Target: ABC transporter Uup C-terminal domain-containing protein, from Bacillota (possibly a single domain of it).

Target sequence: MNNSKDKEYFEQKLEWVKYRIKMLNKIEEKLREMKGLAKYVKDNDLDEEEIQEINTKIDSLREEVVEMDEKSKTFWLDNQ

Starting antibody Fv, numbered sequentially along each chain: VH: EVQLQQSGPELVKPGASVKMSCKASGYKFTNRKIHWVKQKPGQGLEWIGYIKVEDGKTKYNEKFKGKATLTSDKSSSTAYMELSSLTSEDSAVYYCARGRRSKYWGQGTLVTVSA VL: DIVMTQSPATLSVTPGDRVSLSCRASQSGFPIVHWYRQKSHESPRLLIKYNSWSLSGIPSRFSGSGSGSDFTLSINSVEPEDVGVYYCQNFENGILTFGSGTKLEIK

Predicted complex (target, then binder):
């Protein structure tokens, strides 16, 4: 009786762990892109328009990282 | 809207010089680079150099030092390229482009060097 | 200096085919690659910037990928209007370098 509900809870938690890992991998990819773009701006004499374009992209990636982290850092059955 | 308008085609003799223009319009001038690119008939794209139109600073591909001279006129928003001591190897279409990954290219200037 | 090597030199395809065009930089690290298509008697047209960034006005069938030294332009369903020469391009240390080009033809 309680074993069935406990089993379902831990099966769901396993799915959340898989989801969180997938999101962390995507976050890492976005952070690498942000670093690469920042280094490119630092290392090259870019036009102002180009710098603004890159900075806008970095800001967008930062917002995506924050959102992905917030959405995935708490197991959905614990977030009532 | 950004536009780059290049001067018309040139038919010239070996040993002469030619000067072509690239007039920019549709954006405010700042320290922006105008790149020049050579394309021989049926061949690939070859970078010549750039000029910052506002202050006249240049950088050249080593292959084109002594062949190409880049200048600018800030008041007319125009970049210029002069090719000296022309040979048949200089027969090509020459493009100007804004920035190094620009979606804004001039239409090209055809230079034909013929004896 | 960075050398940009494109392959294949010529690619003959049937409309609807999925194709991949390769561009390899001679140096590793964080090279940035842009992709252009040049139709006959036209100036080059920018298709993809910064390895994979899309541009408004460019059909969604064009996509870019890659990192390190290996970069790919993909066309997921070739159309007859895609005939032309495709160039990759890098800018590093004040030097702008074009690849040798891949000519795309319809069989």
């Amino acid at each position: 009786m309680n074993n069935s509900k406990d089993k379902e809870y831990f099966e769901q938690k396993l799915e959340w762990v898989k989801y969180r890992i997938k999101m962390l991998n995507k976050i890492e990819e976005k952070l690498r892109e942000m670093k690469g773009l920042a280094k490119y701006v630092k290392d090259n004499d870019l036009d102002e328009e180009e710098i603004q374009e890159i900075n806008t992209k970095i800001d967008s990636l930062r917002e995506e990282v924050v959102e992905m982290d917030e959405k995935s850092k708490t197991f959905w059955l614990d977030n009532q | 809207e950004v536009q780059l308008q290049q001067s018309g085609p040139e038919l010239v003799k070996p040993g002469a010089s030619v000067k072509m223009s690239c007039k920019a319009s549709g954006y405010k001038f700042t320290n922006r680079k105008i790149h020049w690119v050579k394309q021989k008939p049926g061949q690939g794209l070859e970078w010549i150099g750039y000029i910052k139109v506002e202050d006249g600073k240049t950088k050249y591909n080593e292959k084109f030092k002594g062949k190409a001279t880049l200048t600018s006129d800030k008041s007319s928003s125009t970049a210029y390229m002069e090719l000296s001591s022309l040979t048949s190897e200089d027969s090509a279409v020459y493009y100007c482009a804004r920035g190094r990954r620009s979606k804004y290219w001039g239409q090209g200037t055809l230079v034909t060097v013929s004896a | 200096d960075i050398v940009m090597t494109q392959s294949p030199a010529t690619l003959s395809v049937t409309p609807g085919d999925r194709v991949s065009l390769s561009c390899r930089a001679s140096q590793s690290g964080f090279p940035i690659v842009h992709w252009y298509r040049q139709k006959s008697h036209e100036s080059p047209r920018l298709l993809i910037k910064y390895n994979s960034w899309s541009l408004s006005g460019i059909p969604s069938r064009f996509s870019g990928s890659g990192s390190g030294s290996d970069f790919t332009l993909s066309i997921n369903s070739v159309e007859p209007e895609d005939v032309g020469v495709y160039y990759c391009q890098n800018f590093e240390n004040g030097i702008l370098t074009f690849g040798s080009g891949t000519k795309l033809e319809i069989k």

All structures and binding outcomes here were predicted computationally, and none was measured experimentally.

## Round 1

With R to K at VH position 100 and Y to K at VL position 50, predicted binding went down. In the starting design, which served as the template, VH R100 lay against target Y40 and E50, hydrogen bonding to the first and forming a salt bridge with the second. VL Y50 packed against target Y40 and I54 and hydrogen bonded to E50. The variant could not be placed reliably, but lysine may have been too slender to replace the ring.

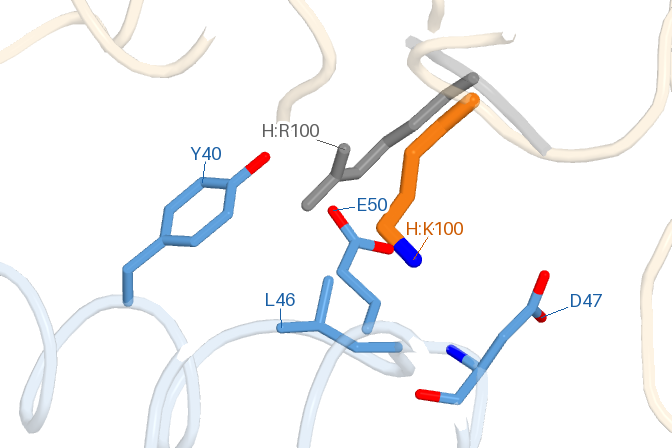
R to K at VH position 100, overlaid on the earlier pose near target Y40 and E50, with the old side chain gray, the new one orange and target residues blue. Dashes in these pictures mark polar contacts in a single prediction; the text goes by what most predictions agree on, which may be fewer bonds.

## Round 2

Predicted affinity was compromised by F to W at VL position 30 and Y to L at VL position 50. VL F30, in CDR-L1, had rested on target G36. No dependable binding mode emerged, though leucine in CDR-L2 kept hydrophobic character while giving up the hydroxyl that could bond to target E50.

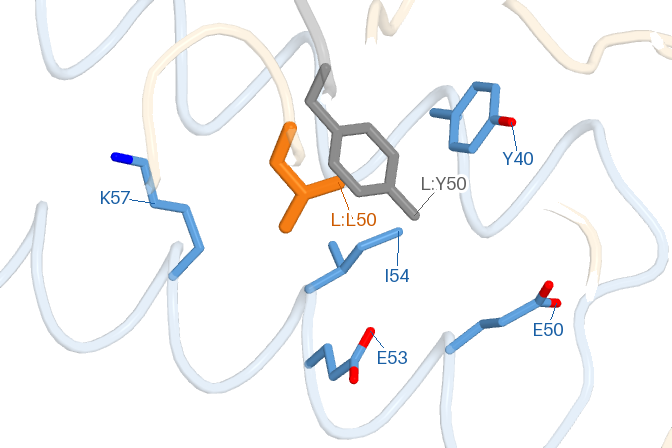
Y to L at VL position 50, near target Y40, E50 and I54.

## Round 3

The variant with R to Y at VH position 98 and W to R at VL position 53 was the weaker predicted binder. VH R98 had formed a salt bridge with target E49. VL W53 had covered target L37, E53, I54 and K57 and hydrogen bonded to E33. The new pose was uncertain, and losing either the charge pair or the broad indole surface could have mattered.

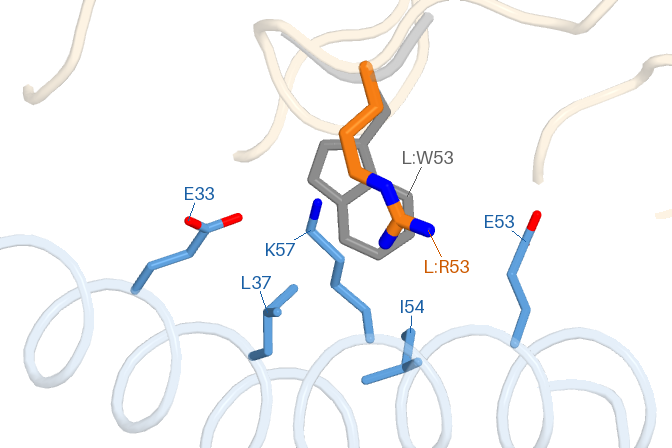
W to R at VL position 53, overlaid on the earlier pose near target E33, L37 and I54.

## Round 4

The modelled effect of I to T at VL position 32 and Y to W at VL position 50 was detrimental. Both original side chains had leaned on target Y40. Threonine offered less nonpolar surface and tryptophan needed more room, which may have spoiled that shared fit, although no trustworthy pose was available to show it.

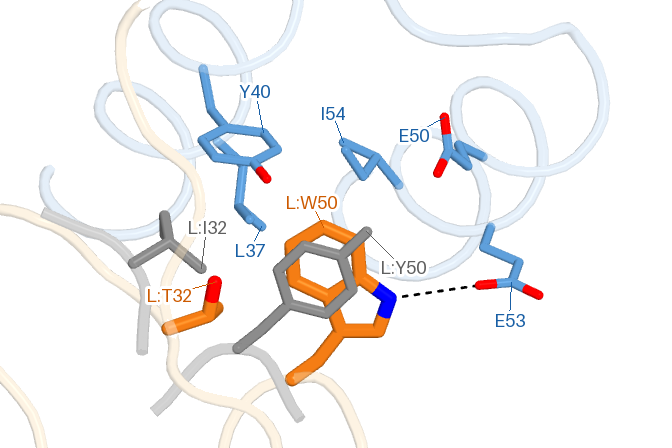
Y to W at VL position 50 and I to T at VL position 32, around target Y40 and I54.

## Round 5

After F to Y at VL position 30 and K to D at VL position 49, the complex was expected to form about as readily. VL Y30 made no lasting contact. The framework salt bridge from VL K49 to target E53 gave way to two nearby negative charges, and VL W53 lost its packing against that glutamate. These losses did not explain the level outcome, and the template stayed.

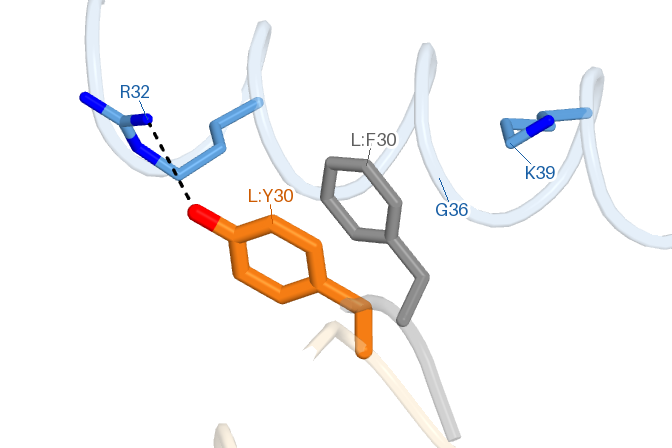
F to Y at VL position 30, near target R32, G36 and K39.

## Round 6

K to H at VH position 33 and W to K at VL position 53 were tried, and predicted binding dropped. VH K33 had paired with target D45 and D47 and hydrogen bonded to the D45 backbone. The variant's placement was unresolved. Histidine, being short and mostly neutral, probably could not sustain those salt bridges, while lysine lacked tryptophan's flat face.

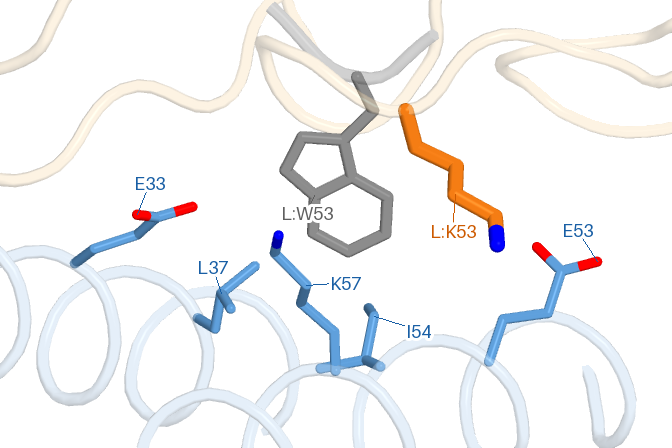
W to K at VL position 53, near target E33, L37 and I54.

## Round 7

With R to Y at VH position 32 and K to Y at VH position 33, predicted binding stayed about level. Both CDR-H1 residues surrendered their salt bridges. VH Y32 instead packed against target D47 and E49, and VH Y33 hydrogen bonded to the side chain and backbone of D45. VH R100 also reached target L46, and VL Y50 engaged E53. The new contacts apparently offset the lost charge pairs, but neither replacement was kept.

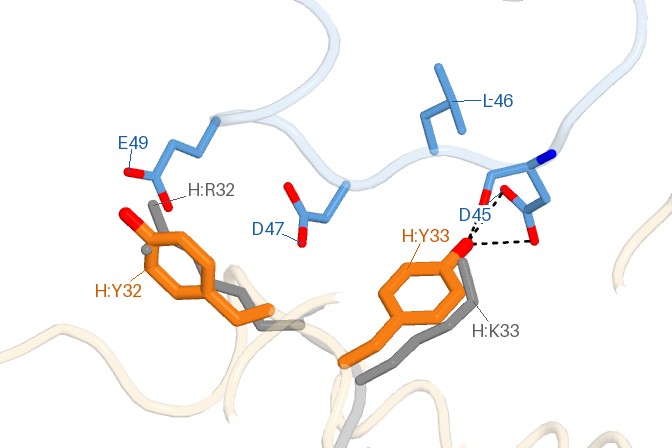
K to Y at VH position 33 and R to Y at VH position 32, beside target D45, D47 and E49.

## Round 8

Computed affinity suffered with I to M at VL position 32 and Y to R at VL position 50. Two flexible chains replaced the firmer shapes that had supported target Y40. Arginine could in principle pair with target E50, but no convincing complex appeared.

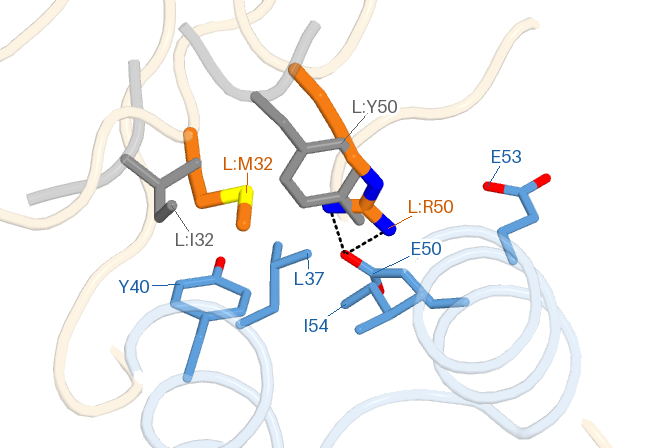
Y to R at VL position 50 and I to M at VL position 32, near target Y40 and E50.

## Round 9

The variant carrying R to P at VH position 98, F to Y at VL position 30 and Y to L at VL position 50 was predicted to bind more weakly. Its orientation was unsettled. Proline removed the charge facing target E49 and may have distorted CDR-H3, and VL Y50 was again missing. VL Y30, tolerated in round 5, seemed the least likely cause.

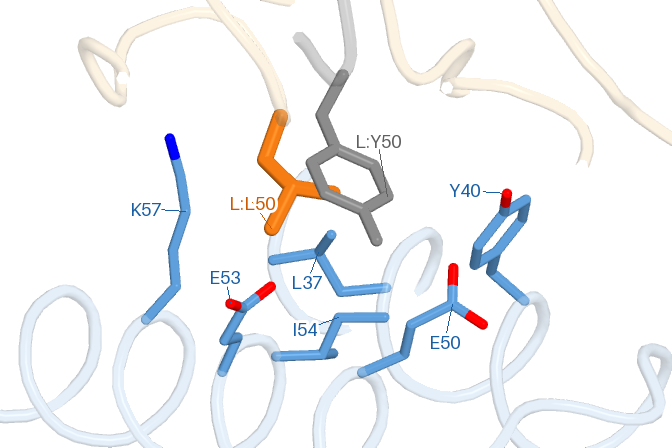
Y to L at VL position 50, among target L37, Y40, E50 and I54.

## Round 10

The predicted effect of K to R at VH position 33, R to K at VH position 98 and Y to F at VL position 50 was unfavorable. Both charges and the ring were conserved, yet no reliable pose resulted. The geometry of the salt bridges to target D45, D47 and E49 may have mattered, as may the hydroxyl bond to E50.

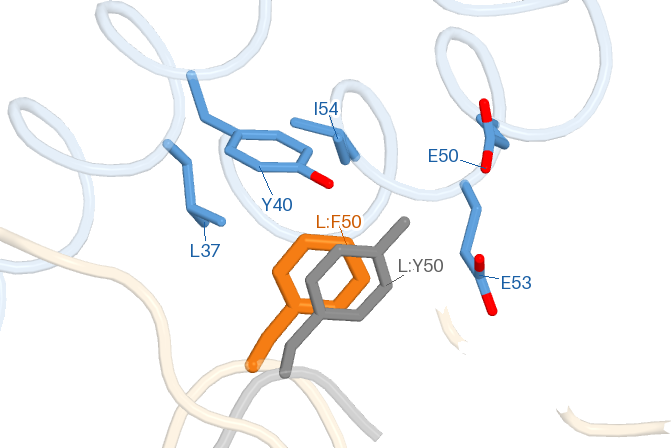
Y to F at VL position 50, near target Y40, E50 and I54.

## Round 11

After F to Y at position 30, I to W at position 32 and Y to H at position 50, all in VL, the complex was expected to form less readily. The new contacts could not be established. Tryptophan might have crowded target Y40, while the smaller, more polar histidine might have covered I54 poorly.

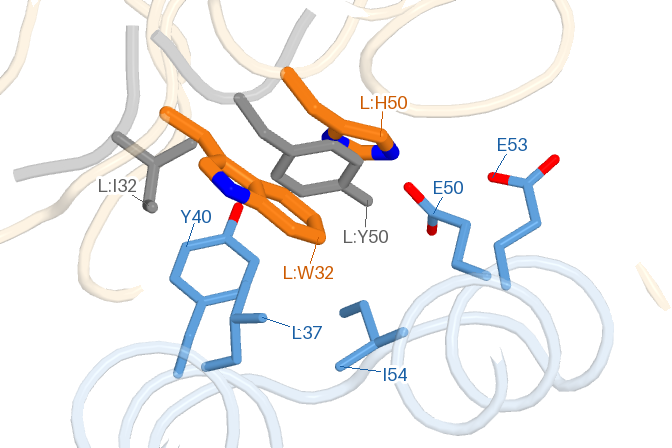
Y to H at VL position 50 and I to W at VL position 32, around target Y40 and I54.

## Round 12

R to H at VH position 32, K to V at VL position 49 and Y to Q at VL position 50 were tried, and modelled binding fell. The pose was doubtful. The charges facing target E49 and E53 had each been removed without net cost in rounds 5 and 7, so suspicion fell mainly on losing the VL Y50 ring.

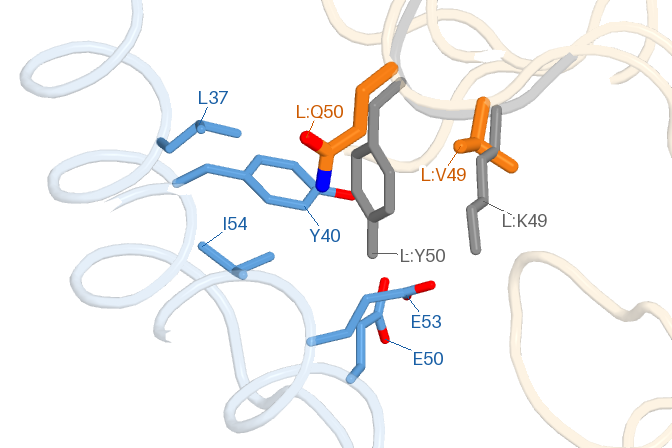
Y to Q at VL position 50 and K to V at VL position 49, overlaid on the earlier pose near target Y40 and E53.

## Round 13

With T to N at VH position 30, F to L at VL position 30 and Y to R at VL position 50, predicted binding declined. No clear binding mode was found. VH T30 had made no persistent contact and VL F30 had met only target G36, so disturbed packing around Y40 and I54 was the more plausible cause.

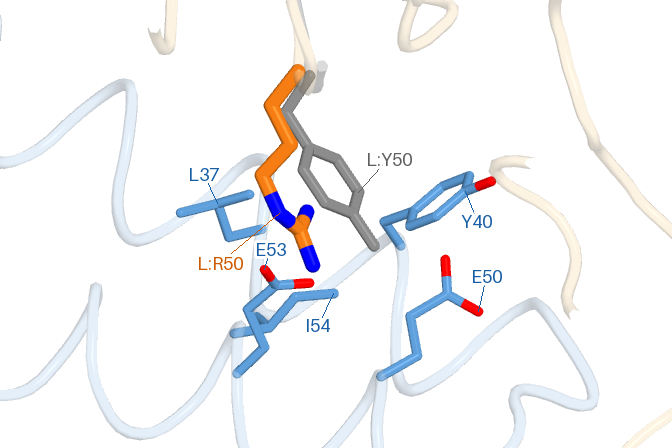
Y to R at VL position 50, overlaid on the earlier pose near target Y40, E50 and I54.

## Round 14

Predicted affinity improved with R to Y at VH position 32 and G to N at VL position 94. VH Y32 traded the salt bridge to target E49 for a hydrogen bond to it and packing against D47 and E49. VL N94, in CDR-L3, hydrogen bonded through its backbone to target N44 and also bonded to the D45 backbone, where glycine had made no stable contact. VH R100 gained packing on target L46, while VL F91 lost a backbone bond to Y40.

VH Y32 had brought no net gain in round 7, so the added grip on the target's loop may have mattered, though neither replacement was tested alone. This variant became the template.

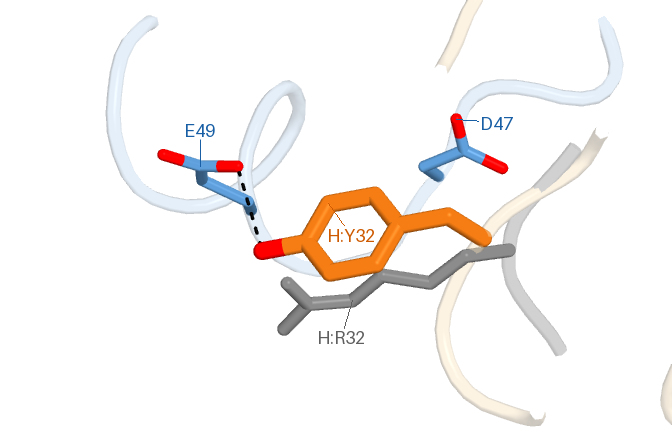
R to Y at VH position 32, beside target D47 and E49.

## Round 15

The variant with W to L at VL position 53 and F to W at VL position 91 was by far the weaker predicted binder, and it could not be positioned with confidence. Leucine could neither donate the hydrogen bond to target E33 nor match the indole's breadth. Tryptophan may also have been too large where VL F91 had fitted against target N44 and L46.

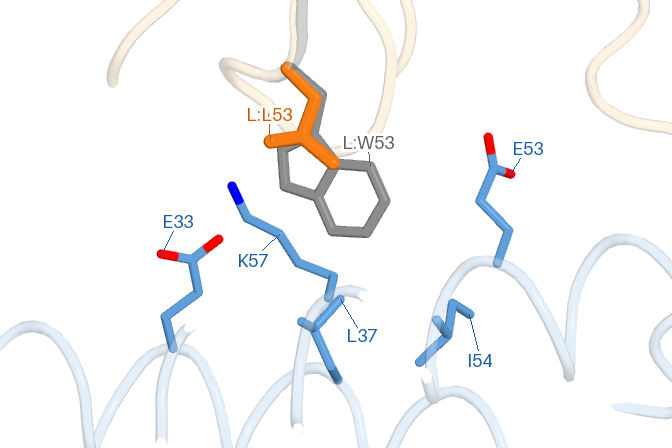
W to L at VL position 53, overlaid on the earlier pose near target E33, L37 and I54.

## Round 16

The computed effect of R to G at VH position 100, F to D at VL position 30 and N to K at VL position 93 was strongly favorable. VH G100 gave up arginine's contacts with target Y40, L46 and E50 and made a backbone hydrogen bond to D47. The backbones of VH K33 and R101 also bonded to target D47 and E49, respectively, although their salt bridges to D45 and E50 were lost. VL D30 left target G36 for a salt bridge with R32, and VL K93 retained the backbone bond to N44.

Removing the arginine may have let the VH loops settle closer, while aspartate suited a basic spot on the target. Their shares could not be separated, and all three replacements entered the template.

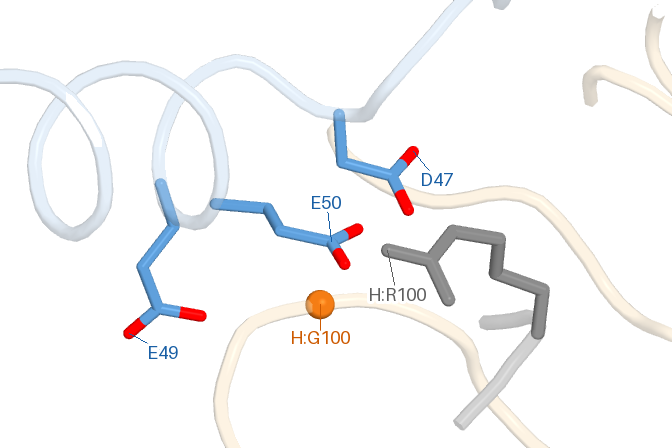
R to G at VH position 100, with the old binder overlaid on the new pose near target D47, E49 and E50.

## Round 17

After N to G at VH position 31, D to M at VL position 30 and F to G at VL position 91, the complex was expected to form far less readily. VH position 31 only grazed target D47 before and after. VL M30 lay along target R32, K35 and G36 but could not form the salt bridge. VL G91 merely brushed target Y40 and N44, where phenylalanine had packed against both and L46. VL H34 lost its hydrogen bond to target Y40, and contacts to E49 and E50 also slipped, suggesting that the damage spread.

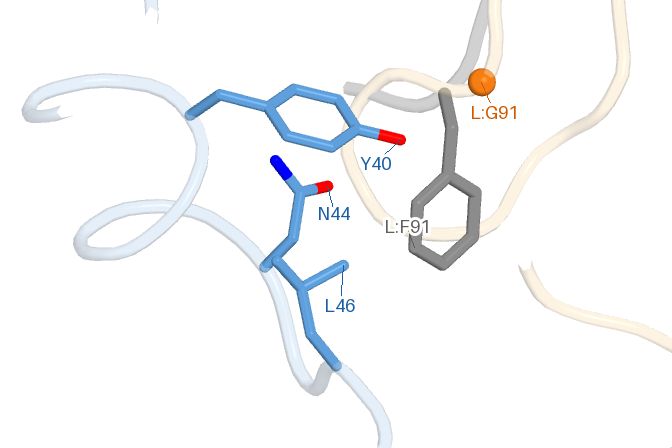
F to G at VL position 91, near target Y40, N44 and L46.

## Round 18

G to S at VH position 99 and F to M at VL position 91 were tried, and predicted binding held roughly steady. VH S99 turned a glancing contact with target D47 into a hydrogen bond, but VH Y32 and K33 lost contacts there, and VL Y50 lost its bond to E50. VL M91 still packed against target Y40 and N44, without reaching L46 or keeping the backbone bond to N44. Methionine seemed to supply enough bulk, but the template was unchanged.

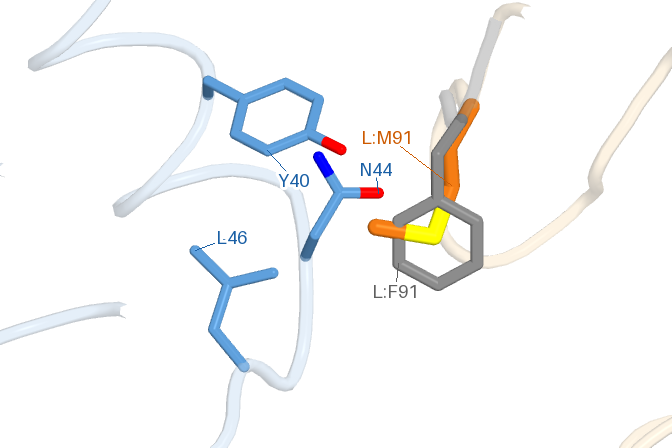
F to M at VL position 91, near target Y40, N44 and L46.

## What the predictions favored

The best design came from round 16 and carried VH Y32 and G100 with VL D30, K93 and N94. It was predicted to bind far better than the start, with moderate confidence in its interface.

Final sequence: VH: EVQLQQSGPELVKPGASVKMSCKASGYKFTNYKIHWVKQKPGQGLEWIGYIKVEDGKTKYNEKFKGKATLTSDKSSSTAYMELSSLTSEDSAVYYCARGGRSKYWGQGTLVTVSA VL: DIVMTQSPATLSVTPGDRVSLSCRASQSGDPIVHWYRQKSHESPRLLIKYNSWSLSGIPSRFSGSGSGSDFTLSINSVEPEDVGVYYCQNFEKNILTFGSGTKLEIK

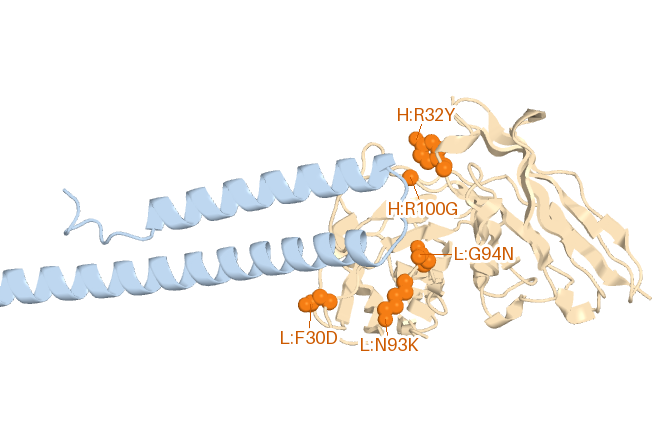
The final complex, with the target pale blue, the binder pale orange and side chains that differ from the start as orange spheres.

The predictions favored aromatic cover for target L37, Y40 and I54, from VL Y50 and W53, which also hydrogen bonded to E50 and E33. Every variant replacing either fared worse, although always alongside other replacements. VL position 91 appeared to need a medium-sized hydrophobic side chain, phenylalanine or methionine, against target Y40 and N44.

Along target N44 to E49, the predictions favored close hydrogen bonding, much of it through backbone, with VH Y32, VH G100 and VL N94. The best design also set VH K33, K52, R98, R101 and K103 against the target's acidic residues, and VL D30 and E92 against target R32 and K39. Several salt bridges proved expendable, so charge alone was a poor guide. The changes to avoid were trading VL Y50 or W53 for charged or aliphatic side chains and, more tentatively, emptying or overfilling VL position 91.